# Fitting a minibinder to a DUF5666 domain

A histidine on a beta strand, able both to hydrogen-bond and to pack against nonpolar side chains, marks this site on a DUF5666 domain-containing protein from unclassified Elusimicrobiota. The binder is a helical protein of 63 residues. All structures and binding effects described here are computed predictions, not measurements.

Target sequence: MKSLAGAFFAAVNLLYAAFFGGPIDGTAWDVKVKKEGLFHWTSRQETLIFHGGRVAIAGEVARGYSPALYEAKDEEGGTAFSLVLSGDGRDPVEWSGRVEGTRIRGMMVVRARDGKTLRYKFSGARKSG

Starting binder: DDDEELARIAERVAREHGLEALELIEDADDDEEIRAAAALLGLPVSQVRRLREYLRRVRRERR

Each variant mutates the running best, initially the starting binder, and is compared with it. Residues belong to the binder unless assigned to the target.

## The surface around target His51

Problem: Glu32 rests against target Ala58 and Ala62, while Leu40 contacts target Ile49, His51, Arg54, Ala56 and Pro67. What do E32R and L40A do together?

Solution: Predicted affinity is about the same, and neither is kept. Arg32 forms a salt bridge with target Glu46, Ala40 only grazes the surface, and Glu20 loses its hydrogen bond to target His51. Gains and losses may cancel.

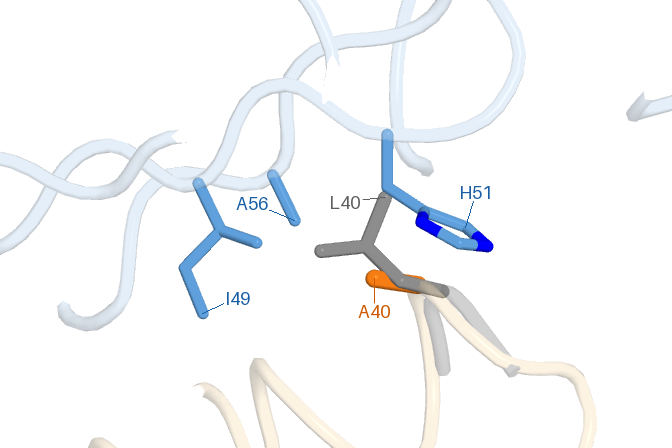
L40A near target Ile49, His51 and Ala56, with the old binder laid onto the new pose, the old side chain gray, the new one orange and target residues blue. Dashes in these pictures mark polar contacts in a single prediction; some don't hold up in repeat predictions, and the text doesn't count them.

Problem: Asp27 lies against target Gly129, and Leu41 against target His51. How does D27N with L41H fare?

Solution: Predicted binding is much weaker. No reliable bound arrangement emerges, so the loss cannot be traced to either mutation.

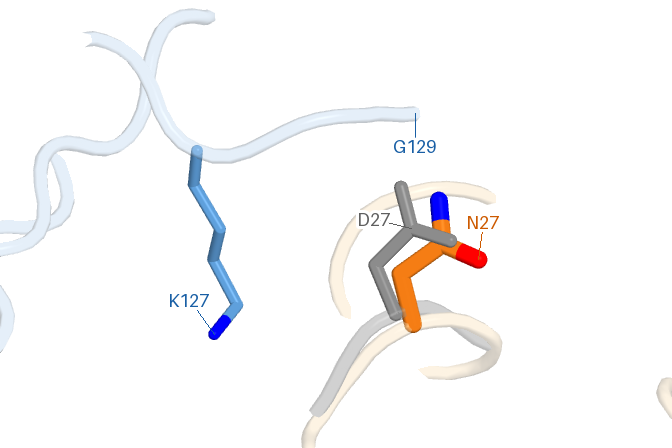
D27N beside target Lys127 and Gly129.

## Outlying positions and the contact face

Problem: Glu11 and Arg15, in helix 1, make no lasting target contact. What follows from E11Y and R15W?

Solution: Predicted affinity decreases. With these aromatic side chains the binder's placement is uncertain, and contacts offer no explanation.

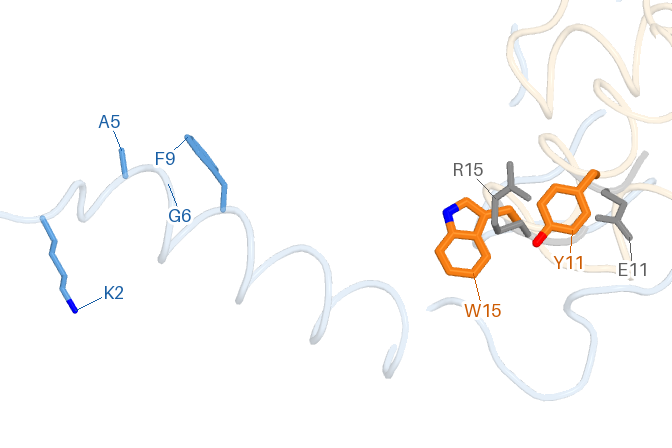
R15W and E11Y with target Lys2, Ala5, Gly6 and Phe9.

Problem: E11L changes the same noncontacting position, and E32F replaces the glutamate on target Ala58 and Ala62. What is their effect?

Solution: The variant scores below the running best and has no dependable docking position. Both mutations trade a negative charge for a hydrophobic group, but their effects cannot be separated.

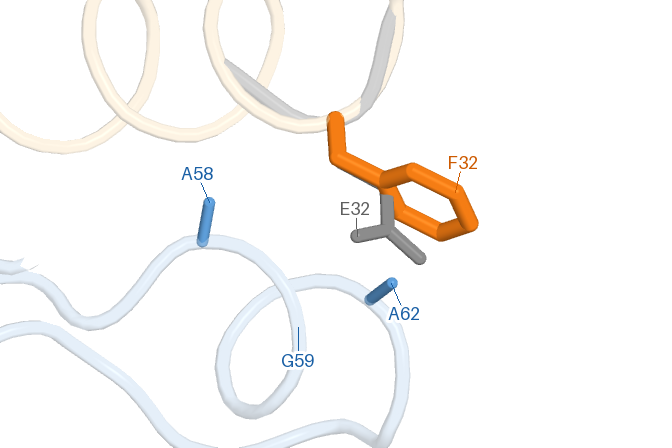
E32F beside target Ala58, Gly59 and Ala62.

Problem: Leu24, in helix 2, sits on target Ile49 and His51, whereas Tyr54, in helix 4, has no steady target partner. What happens with L24N and Y54F?

Solution: The modelled interaction gets weaker, and its geometry is unresolved. Polar asparagine may be a poor substitute for leucine on this patch, though Y54F could contribute.

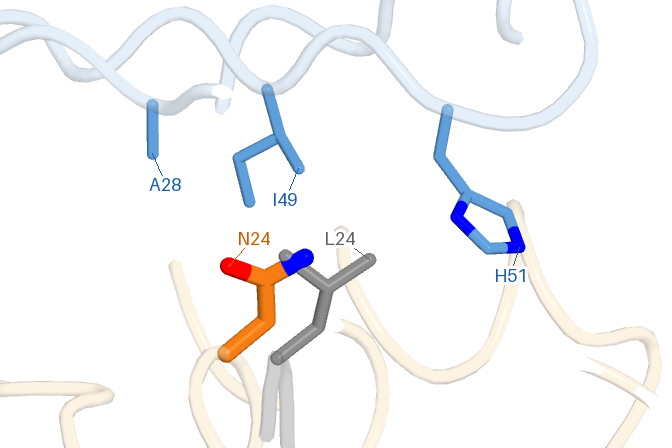
L24N near target Ala28, Ile49 and His51.

## Helix 3 and its neighbours

Problem: E32A shortens the side chain touching target Ala58 and Ala62, and L41M alters one touching target His51. How does the prediction respond?

Solution: Predicted binding is essentially unchanged, so the running best stays. Ala32 still reaches target Ala58, while Met41 merely brushes target His51. The trimmed contacts may be minor ones.

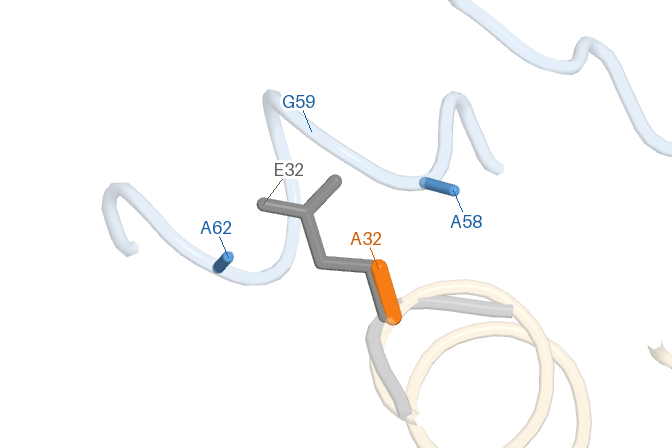
E32A with target Ala58, Gly59 and Ala62.

Problem: Glu33 touches and hydrogen-bonds to target Thr47, forms a salt bridge with target Lys127, and lies near target Asp30. What does E33Q do?

Solution: Predicted affinity increases greatly, and this variant becomes the running best. Gln33 keeps the contacts with target Thr47, and a backbone hydrogen bond now links Asp27 with target Lys127. The neutral amide probably relieves repulsion from target Asp30, which appears to outweigh losing the salt bridge.

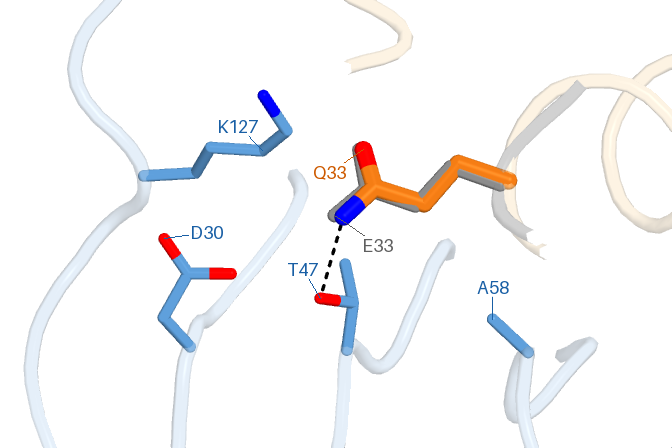
E33Q among target Asp30, Thr47, Ala58 and Lys127.

Problem: In helix 2, Ala21 just reaches target His51, and Leu24 covers target Ile49 and His51. What comes of A21V with L24K?

Solution: Predicted affinity is far lower, with no trustworthy placement of the binder. Putting a charge on a nonpolar contact is a plausible cause, consistent with the L24N variant, but valine might also crowd the interface.

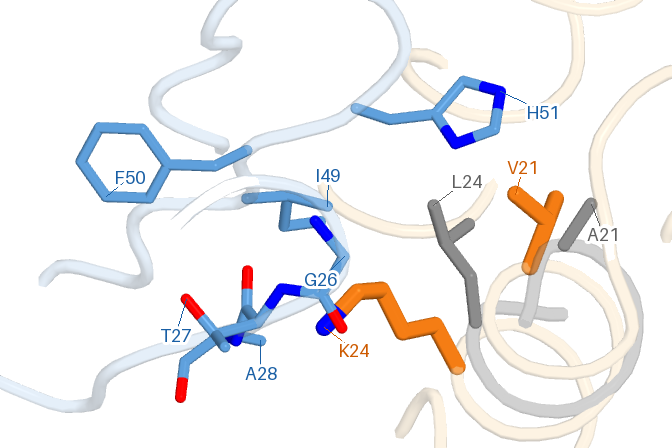
L24K and A21V, laid onto the earlier design's pose, with target Gly26, Thr27, Ala28, Ile49, Phe50 and His51.

Problem: Ala39 leans on target Pro67. How does the larger side chain of A39I compare?

Solution: It scores below the running best. Ile39 still meets target Pro67 and Gln33 gains a hydrogen bond to target Lys127, but packing is lost between Asp27 and target Gly129 and between Leu40 and target His51. The added bulk may shift this particular binder.

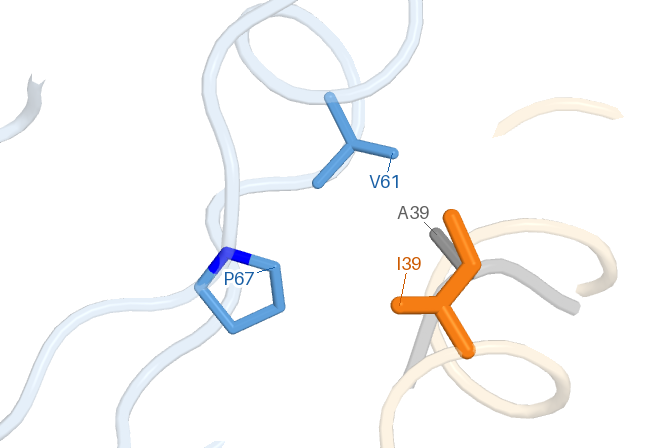
A39I beside target Val61 and Pro67.

Problem: Glu32 spans target Ala58 and Ala62. What happens when E32D shortens it but keeps the charge?

Solution: Predicted affinity holds roughly steady, and the mutation is not adopted. Asp32 retains only target Ala58, suggesting that reaching target Ala62 matters little.

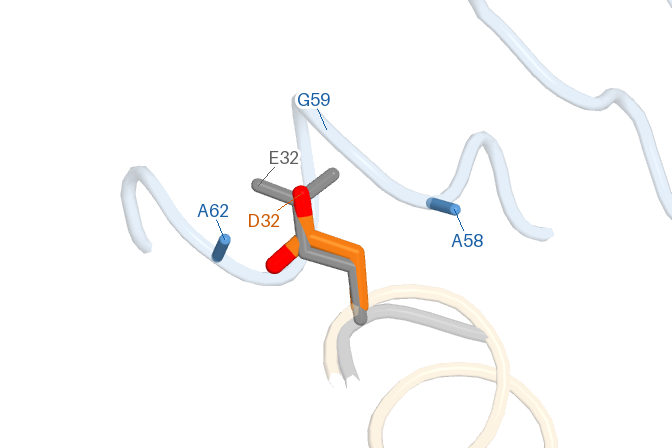
E32D near target Ala58, Gly59 and Ala62.

Problem: Gln33 hydrogen-bonds to target Thr47, while Leu55, in helix 4, has no persistent target contact. What results from Q33E and L55I?

Solution: The modelled interaction gets much weaker, and the binding geometry becomes uncertain. Renewed repulsion from target Asp30 would fit the E33Q result, although L55I is not tested alone.

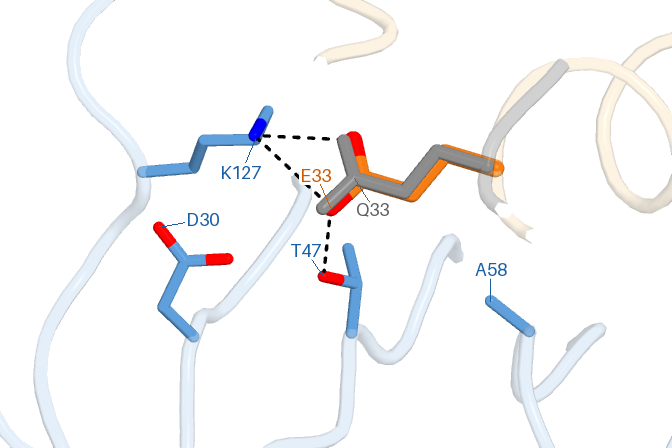
Q33E among target Asp30, Thr47, Ala58 and Lys127.

## Helices 2 and 3 across the target strands

Problem: Glu20 touches and hydrogen-bonds to target His51, close to the negative target Asp25. Ala37 has no regular target partner. What do E20D and A37I bring?

Solution: Predicted binding is stronger, and both are carried forward. Asp20 settles against target Gly26 instead, Ile37 reaches target Ile49, and Leu40 leaves target His51. Reduced repulsion, added hydrophobic packing or both could account for the gain.

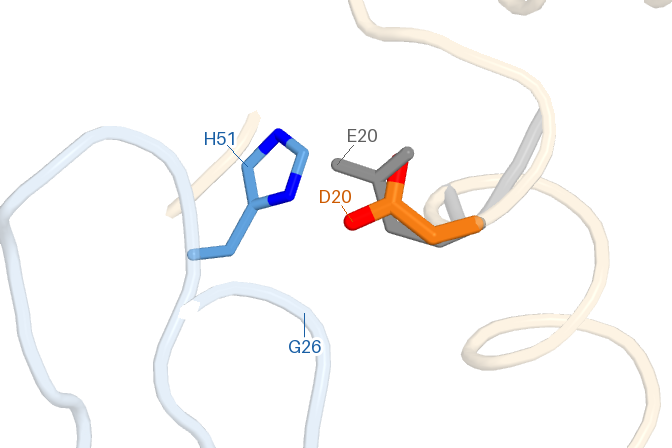
E20D with target Gly26 and His51.

Problem: Ala21 skims target His51, and Gln33 bonds with target Thr47. How do A21Q and Q33Y fare?

Solution: Predicted affinity decreases sharply, leaving no reliable model of the complex. Tyrosine may not fit where the amide does, or position 21 may need to stay small.

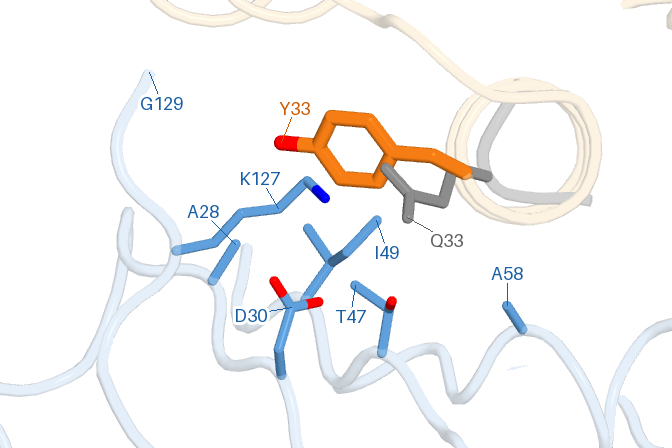
Q33Y with target Ala28, Asp30, Thr47, Ile49, Ala58, Lys127 and Gly129.

Problem: Glu26 makes no sustained target contact, and Ala39 rests on target Pro67. What is the effect of E26A with A39I?

Solution: Predicted affinity is higher, making this the running best. Ile39 contacts target Pro67, while Ala26 still lacks a steady partner. His17 now touches and hydrogen-bonds to target His51, and Leu24 reaches target Thr27, though the backbone bond between Asp27 and target Lys127 disappears. Since A39I alone lowers predicted affinity in an earlier binder, the difference may come from E26A or from the intervening E20D and A37I.

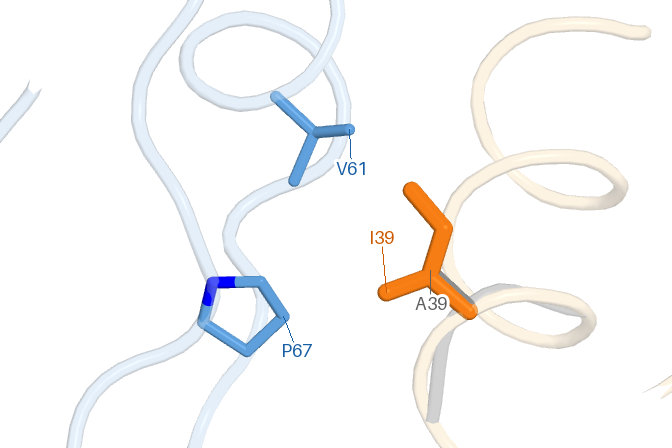
A39I near target Val61 and Pro67, with the old binder laid onto the new pose.

## The binder's loops and the rim

Problem: Gly18, in a loop, has no stable target contact, and Glu32 meets target Ala58 and Ala62. What follows from G18L and E32H?

Solution: Predicted binding is weaker. His32 keeps both alanine contacts and Leu18 finds no lasting partner, but Leu41 loses its packing with target His51. The loop may need glycine's flexibility, although E32H could share responsibility.

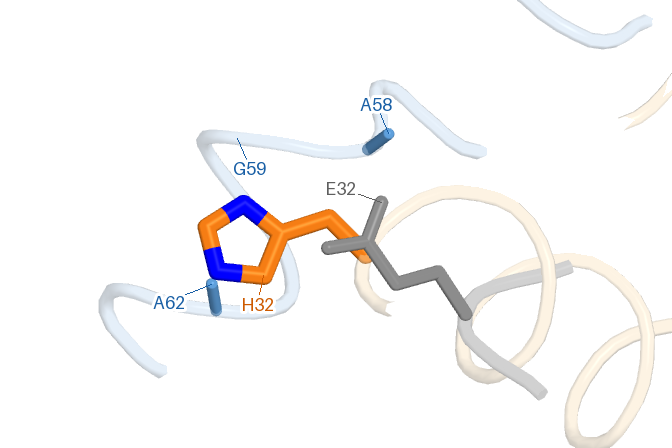
E32H beside target Ala58, Gly59 and Ala62.

Problem: Ala14 lacks a consistent target contact, while loop residue Asp29 forms a salt bridge with target Lys127 near target Asp30. What do A14R and D29H do?

Solution: The variant scores below the running best. Arg14 gains no steady contact, and His29 touches and hydrogen-bonds to target Lys127. Asp27 swaps packing on that lysine for a backbone hydrogen bond, and Leu24 loses target Thr27. Here the salt bridge may be worth more than relief from repulsion, though A14R clouds the comparison.

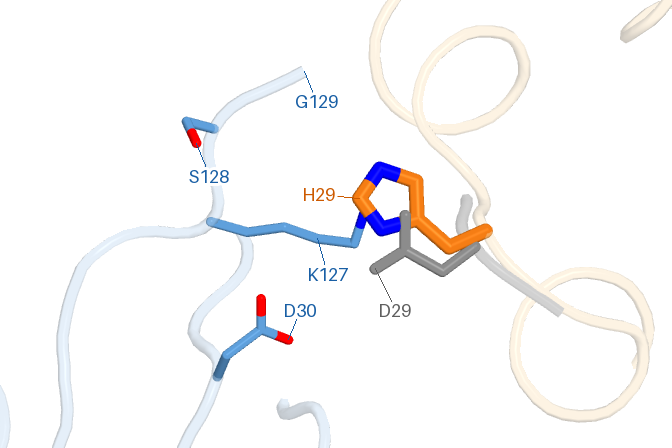
D29H with target Asp30, Lys127, Ser128 and Gly129.

## The whole interface

The best design overall carries E20D, E26A, E33Q, A37I and A39I, and its predicted affinity is far higher than the starting binder's.

Final binder: DDDEELARIAERVAREHGLDALELIADADDDEQIRAIAILLGLPVSQVRRLREYLRRVRRERR

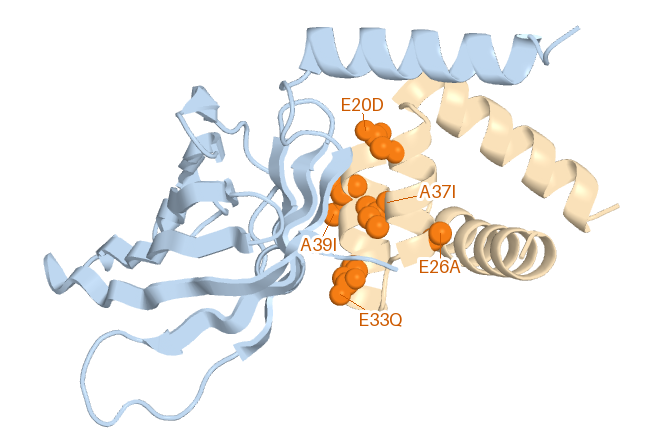
The final complex, with the target pale blue, the binder pale orange and side chains that differ from the start as orange spheres.

The predictions favor a hydrophobic centre: Leu24, Ile37 and Leu40 on target Ile49, with Leu24 and Leu41 on target His51 and Ile39 on target Pro67. Around it they favor matched polar groups. The clearest is a neutral amide at position 33, which in the final model hydrogen-bonds to target Thr47 and Lys127 without repelling target Asp30. His17 bonding to target His51, the short Asp20, Asp27 against target Gly129 and Asp29 paired with target Lys127 complete the rim, though none is tested alone.

Position 32 tolerates several side chains, while the value of bulk at 39 appears to depend on the rest of the binder. The predictions argue against a negative charge at 33. Less certainly, because the mutations come in pairs, they also disfavor polar or charged residues at 24, larger residues at 18 or 21, and an aromatic ring at 32 or 33.